The target was a CHY-type domain-containing protein.

Target sequence: MTEKVIATEQIVGDGVCLRGQLVDEATRCSHYYSDVDVIAIKFRCCRTYYPCYKCHEELAGHEIQRWARAELEEAKTPVILCGQCHREWNFMEYAASPEMKCQHCGVQFNPKCSLHYDIYFDI

Starting minibinder sequence: QNHLANLENMTDEDLILYHMVIYIMISGKAAKLYSDKQIKKMLNFMKKKMGIKEYKKFKKIVKKYKQ

Structure prediction before any mutation:
């Protein structure tokens, strides 16, 4: 396990763009690189995936704008990227997993992500 | 009181319960997907860890949709 940055941009899966202080190809970053740090979030302000808000603060050059509740519930816009299988999920699909596991590959997402939902989402 | 400090001392189980609470907070109909036992765990978690304001907000949604 390493926090050494290998890239600040990657294309993963079927052409999904990811930005961050990336340390592997599974969406881990220099801030969060545990076995369960396999999630990235699309930021509303730029419509771009980052592993965490700290990566966004360091690279994006603008302030975070949160997704509105209606956007999450109604629009079906993908906002979650699984770092293991690289599939995208809208928030309602992601939230419907009661154990916070990827519904496709079964990888465990970090439960601590729920502490930061108010940074990304207006809920 | 102790609400913010309790957020910092949450177990992984607590955080998964919070994830379920957030789902219900966004889509109240999601409350129907959980057993009464699971709802009770979420209510107890909210009362104990999230404080009275957030607990009452969640309880109101549960009462509206879980009938």
């Amino acid at each position: 396990m390493t926090e050494k940055v290998i890239a600040t941009e990657q294309i993963v899966g079927d052409g999904v763009c990811l930005r961050g202080q990336l340390v592997d190809e599974a969406t881990r970053c220099s801030h969060y690189y545990s076995d369960v740090d396999v999630i990235a979030i699309k930021f509303r302000c730029c419509r771009t995936y980052y592993p965490c808000y700290k990566c966004h603060e360091e690279l994006a050059g603008h302030e975070i704008q949160r997704w509105a509740r209606a956007e999450l519930e109604e629009a079906k816009t993908p906002v979650i990227l699984c770092g293991q299988c690289h599939r995208e999920w809208n928030f309602m699909e992601y939230a419907a997993s009661p154990e916070m596991k990827c519904q496709h590959c079964g990888v465990q997402f970090n439960p601590k992500c729920s502490l930061h939902y108010d940074i990304y989402f207006d809920i | 009181q102790n609400h913010l400090a309790n957020l910092e001392n949450m177990t992984d189980e607590d955080l998964i319960l919070y994830h379920m609470v957030i789902y219900i907070m966004i889509s109240g109909k999601a409350a129907k997907l959980y057993s009464d036992k699971q709802i009770k765990k979420m209510l107890n978690f909210m009362k104990k860890k999230m404080g009275i304001k957030e607990y009452k907000k969640f309880k109101k949604i549960v009462k509206k949709y879980k009938q």

All structures and binding outcomes described here were computed, and none was tested by experiment.

The first variant combined D12V and L15Y in the binder's first helix with S27I in the following loop, and computed binding fell sharply. Originally, binder Asp12 had formed a salt bridge with target Lys112, and binder Leu15 had rested against target Pro111, Lys112 and Leu115. The variant could not be placed reliably on the target, and no single swap could be blamed. The starting design remained the current lead.

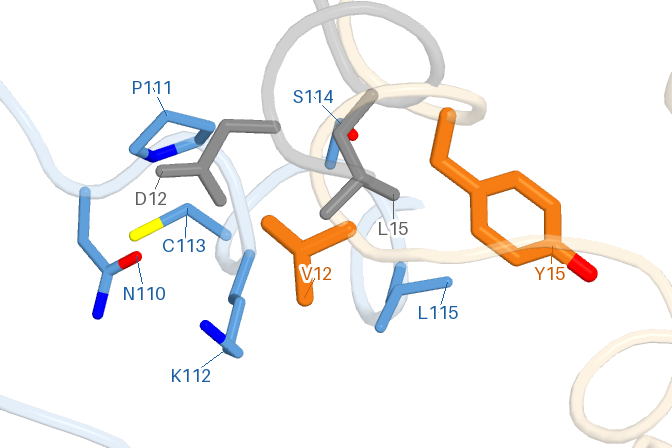
L15Y and D12V are overlaid on the starting pose near target Pro111, Lys112 and Leu115, with old side chains in gray, new ones in orange and target residues in blue. Here and below, any dashes link polar atoms that lie close in one sampled model; the description keeps to bonds found in a majority of the models.

The swap H19V, in the first helix, was predicted to weaken binding. Binder His19 had touched target Tyr94, Ala95 and Met100 while hydrogen bonding to Tyr117 and the backbone of Ala95 and Ser97. Valine made nonpolar contact with target Ala95, Met100 and Tyr117, but its side chain cannot form hydrogen bonds, which probably accounted for the decline.

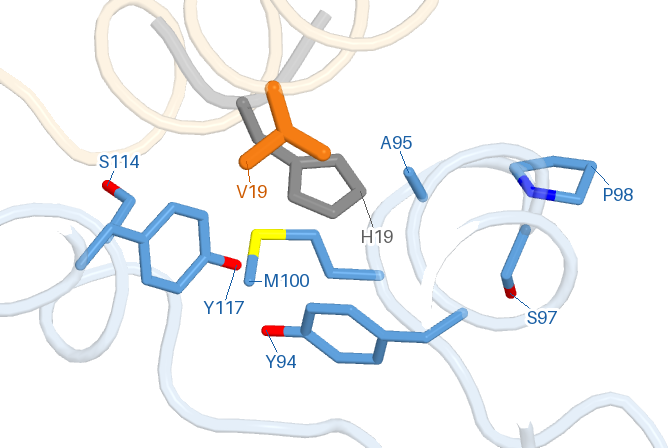
H19V is shown among target Tyr94, Ala95, Ser97, Met100 and Tyr117.

With I26N, at the end of the same helix, predicted affinity was far lower. The isoleucine had lain against target Glu73, Phe91, Met92 and Ile123, a largely hydrophobic patch. No dependable binding geometry emerged with asparagine, suggesting that a small polar amide was a poor substitute there.

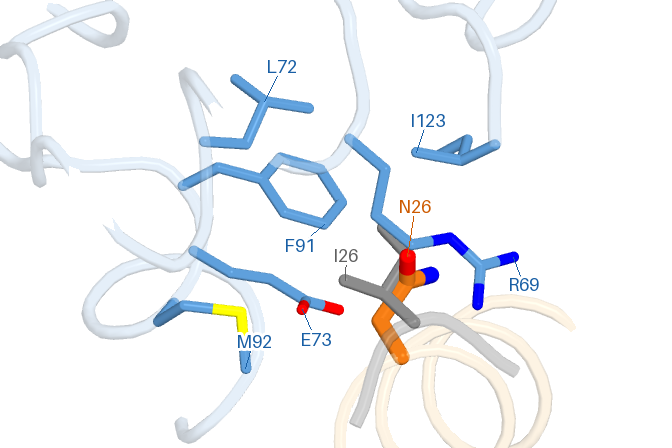
I26N is shown with target Glu73, Phe91, Met92 and Ile123.

A variant carrying Y23F, I26M and I52L raised computed binding and became the current lead. Binder Phe23 kept the tyrosine's contacts with target Met92, Ala95 and Ala96, so the hydroxyl appeared dispensable. The longer, more flexible Met26 retained the isoleucine's partners and also reached target Arg69 and Leu72. Binder position 52, in the fourth helix, had no consistent target contact before or after. Methionine's added reach was a plausible source of the gain, although this variant did not separate the swaps.

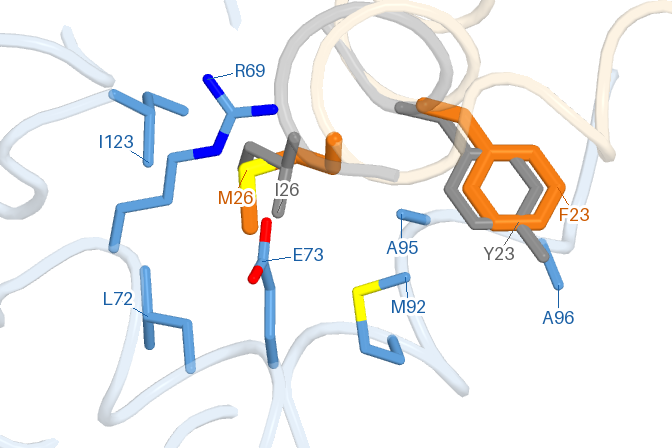
I26M and Y23F appear beside target Arg69, Leu72, Met92, Ala95 and Ala96.

D12L had a strongly negative predicted effect. Binder Asp12 had touched target Pro111 and paired with Lys112, whereas the leucine variant yielded no trustworthy complex. Leucine cannot complement lysine's charge, and aspartate near the start of a helix can also stabilize the helix itself, so either role may have mattered.

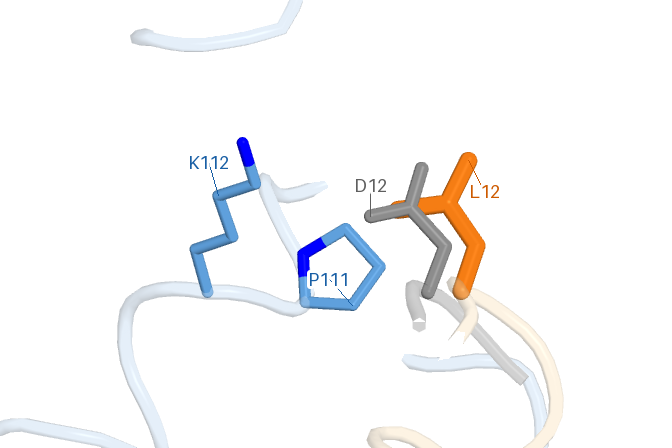
D12L is shown next to target Pro111 and Lys112.

Computed binding also went down steeply with F23N, in the first helix. The binder's ring had spanned target Met92, Ala95 and Ala96, while asparagine reached only Ala95. It added a hydrogen bond to that residue's backbone, but this apparently could not repay the loss of nonpolar surface.

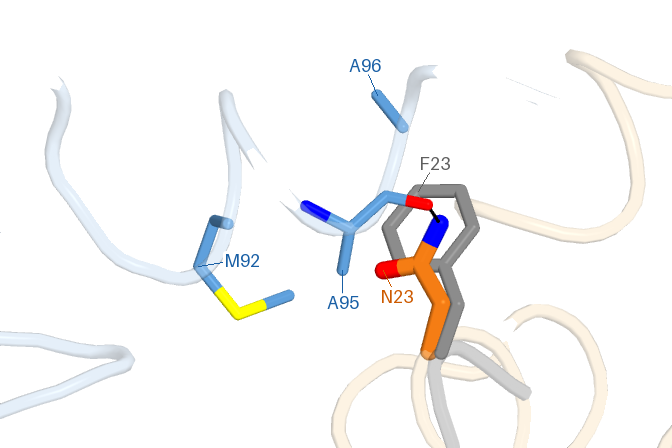
F23N is shown facing target Met92, Ala95 and Ala96.

L15A, earlier in that helix, was predicted to strengthen binding and was carried forward. Alanine preserved the leucine's contacts with target Pro111, Lys112 and Leu115, along with the backbone hydrogen bond to Ser114. Binder Met10 newly met target Leu115, while binder His19 lost a hydrogen bond to the target's Tyr94 backbone and binder Met26 lost touch with target Glu73. The smaller side chain may have let this end of the helix settle more comfortably.

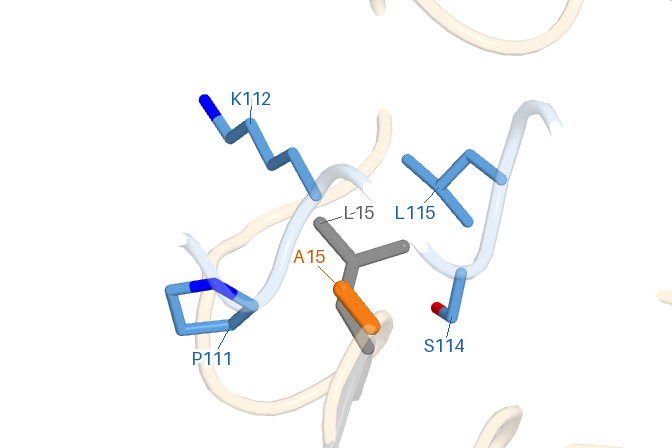
L15A appears with target Pro111, Lys112, Ser114 and Leu115.

Combining L4W, D12Y and F23V gave much lower predicted affinity than the current lead. Binder position 4, in the N-terminal loop, made no lasting contact in either form. Binder Tyr12 still touched target Pro111 but lacked the salt bridge to Lys112. Binder Val23 met target Phe91 and Ala95 while giving up Met92 and Ala96, and binder His19 lost its hydrogen bond to the Ala95 backbone. Either helix swap, or both, could have been responsible.

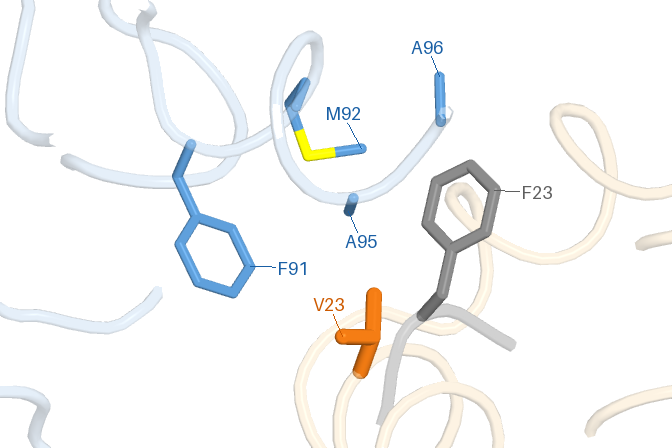
F23V is shown with target Phe91, Met92, Ala95 and Ala96.

The predicted effect of S27F, just beyond the first helix, was positive, and this variant became the current lead. Serine had only grazed target Met92, whereas phenylalanine lay against Arg69, Glu73, Phe91 and Met92. The ring probably helped by covering surface that had been left largely unused. Elsewhere, binder Met10 gained a backbone hydrogen bond to target Lys112, and binder Tyr18 and His19 gained contacts with target Leu115 and Tyr117, respectively. In exchange, binder Ile22 parted from target Phe91, and binder Met26 from target Met92.

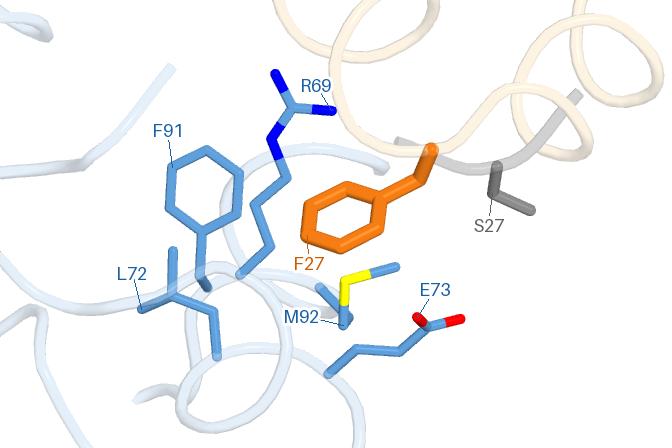
S27F is shown amid target Arg69, Glu73, Phe91 and Met92.

Together, the first-helix swaps I16A, F23V and M25V were predicted to weaken binding greatly. Binder Ala16 only brushed target Pro111, where isoleucine had made full contact. Binder Val23 again abandoned target Met92 and Ala96, and the hydrogen bond from binder His19 to target Ala95 again disappeared. Binder Val25 kept the methionine's backbone hydrogen bond to target Arg69, making the other two swaps the likelier causes.

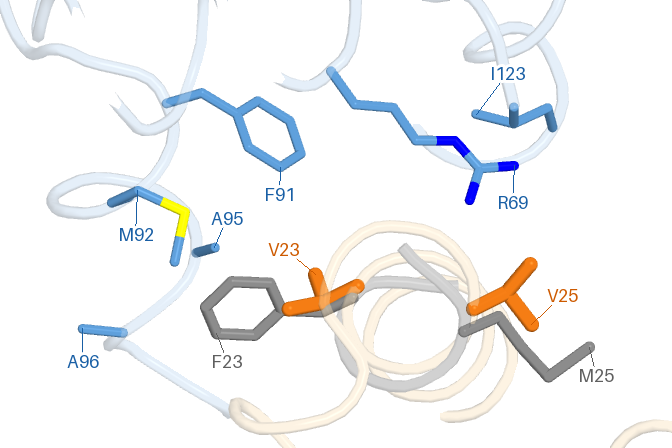
F23V and M25V appear near target Arg69, Phe91, Met92 and Ala95.

F23N was tried again, now alongside Ala15 and Phe27, and computed binding dropped far below that of the current lead. As before, asparagine touched only target Ala95 and bonded to its backbone. Binder His19 exchanged its hydrogen bond to target Ala95 for one to Ser97. The added ring at binder position 27 evidently could not stand in for the one at 23.

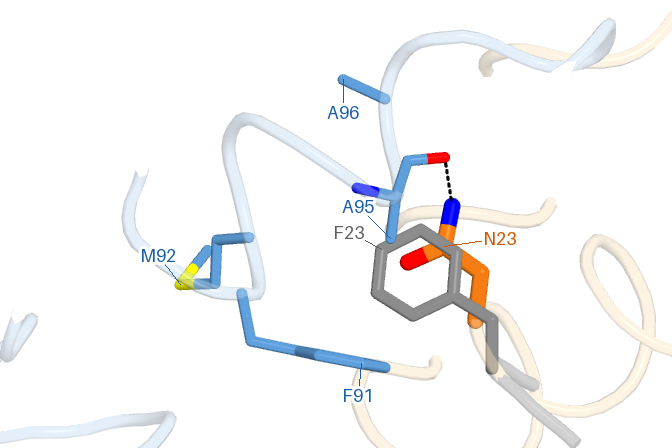
F23N is shown beside target Phe91, Met92, Ala95 and Ala96.

The reversion M26I lowered predicted affinity. Both side chains touched target Phe91 and Ile123, but isoleucine met Leu72 in place of Arg69, and binder Phe27 lost its contact with target Arg69 as well. This isolated one of the earlier combined swaps and suggested that unbranched methionine fitted better, at least next to Phe27.

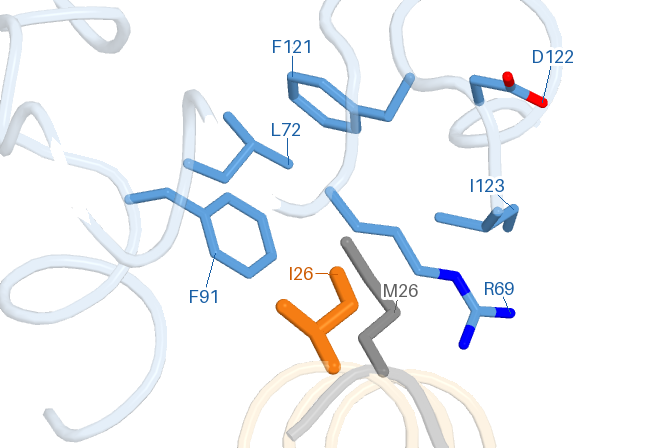
M26I is shown with target Arg69, Leu72, Phe91 and Ile123.

L4V left computed binding essentially unchanged and was not retained. In the current lead, binder Leu4 had come to rest on target Leu115, which the shorter valine scarcely reached. That loop contact therefore seemed to contribute little.

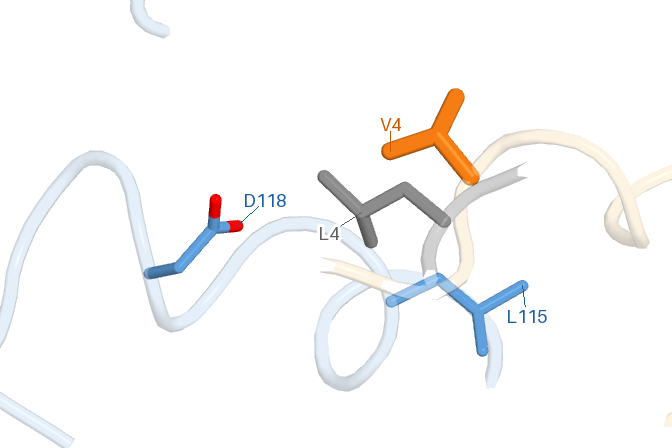
L4V appears near target Leu115 and Asp118.

For L4V, A15L and F27Y together, the predicted effect was large and negative. Binder Val4 again only skimmed target Leu115. The restored binder Leu15 touched that residue, while binder Met10 and Tyr18 both lost it. Binder Tyr27 kept the ring's contacts with target Glu73, Phe91 and Met92, but hydrogen bonded to the Arg69 backbone instead of lying against that residue. Because L4V alone had been neutral, the bulk at position 15, the hydroxyl at 27, or both probably caused the drop.

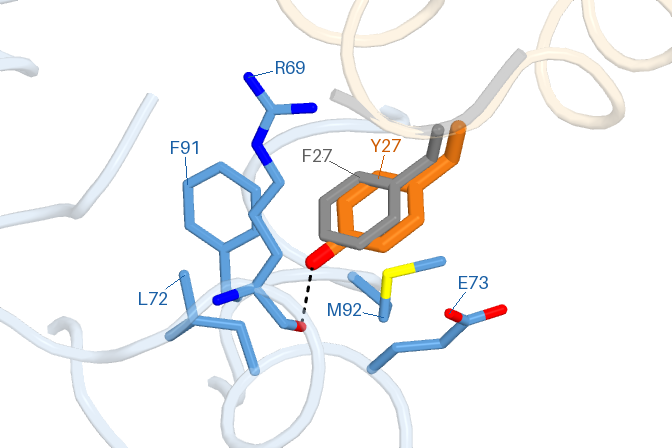
F27Y is shown among target Arg69, Glu73, Phe91 and Met92.

Predicted affinity stayed about level with I16M, and the current lead kept its isoleucine. Methionine maintained the contact with target Pro111 and extended to Glu99 and Met100. The contacts did not explain why this wider reach brought no benefit.

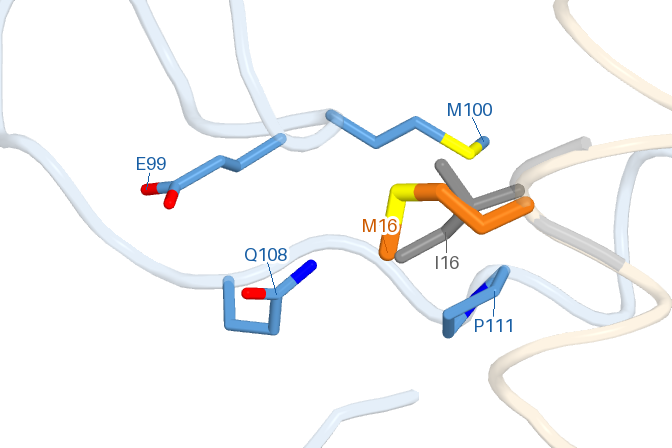
I16M is shown with target Glu99, Met100 and Pro111.

Computed binding went down with L33H, in the binder's second helix. Leucine's nonpolar contact with target Ala96 gave way to a hydrogen bond from histidine to that residue's backbone, and binder Met10 lost its backbone bond to target Lys112. As at binder position 23, a polar bond seemed a poor trade for hydrophobic cover along this stretch.

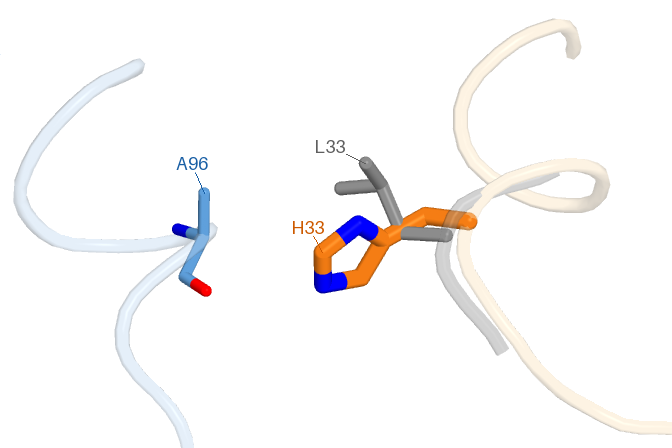
L33H appears next to target Ala96.

F23A was predicted to weaken binding severely. Alanine hardly reached target Ala95 and lost the ring's contacts with Met92 and Ala96, while binder His19 lost its hydrogen bond to target Ala95. New contacts from binder Met20 and Tyr34 to target Pro98 did not compensate. Since alanine introduced no polar group, the missing ring was the simplest explanation common to the alanine, asparagine and valine variants.

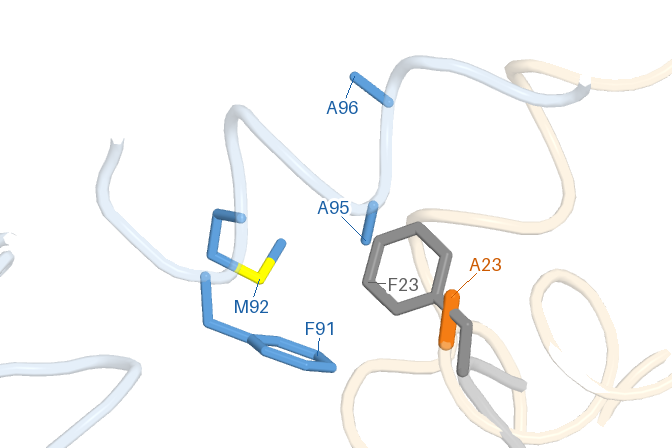
F23A is shown facing target Phe91, Met92, Ala95 and Ala96.

F27H had a negative predicted effect. Of the phenylalanine's target partners, histidine kept only Met92, releasing Arg69, Glu73 and Phe91. Several interactions that had arrived with S27F also vanished, including the bond from binder Met10 to target Lys112. The smaller, more polar ring probably covered this surface less well.

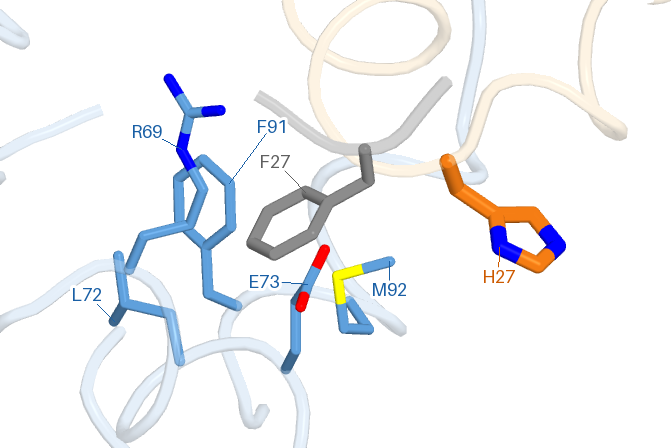
F27H is shown with target Arg69, Glu73, Phe91 and Met92.

The best design overall thus carried L15A, Y23F, I26M, S27F and I52L. Its predicted binding was far stronger than that of the starting design, and its interface was modelled with confidence.

Final sequence: QNHLANLENMTDEDAILYHMVIFIMMFGKAAKLYSDKQIKKMLNFMKKKMGLKEYKKFKKIVKKYKQ

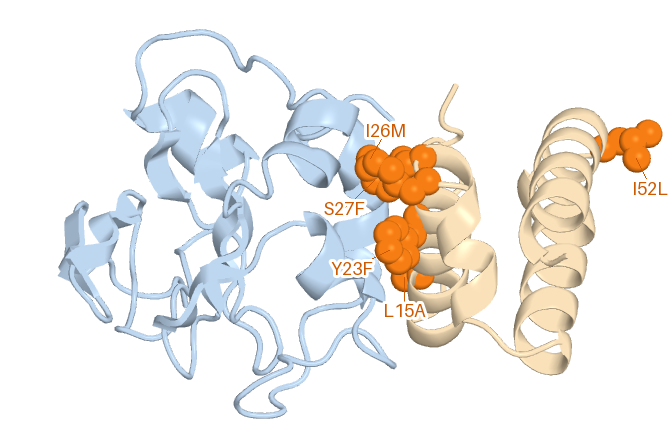
The final complex is shown with the target in pale blue, the binder in pale orange and the side chains that differ from the start as orange spheres.

Overall, the predictions favored a binder whose first helix and adjoining loop laid large hydrophobic side chains across the target. Binder Phe23 covered target Met92, Ala95 and Ala96, while binder Met26 and Phe27 together covered target Arg69, Glu73, Phe91, Met92 and Ile123. Binder Leu33 added nonpolar support at target Ala96. Polar residues were preferred at binder His19, which hydrogen bonded to target Ala95 and Tyr117, and at binder Asp12 beside target Pro111, although its salt bridge was not evident in the final model. A small residue suited binder position 15, and positions 4 and 16 tolerated conservative swaps. The predictions argued against removing the ring at 23, replacing Asp12 or His19 with hydrophobic residues, and placing polar side chains at 23, 26, 27 or 33, even where these offered a new hydrogen bond.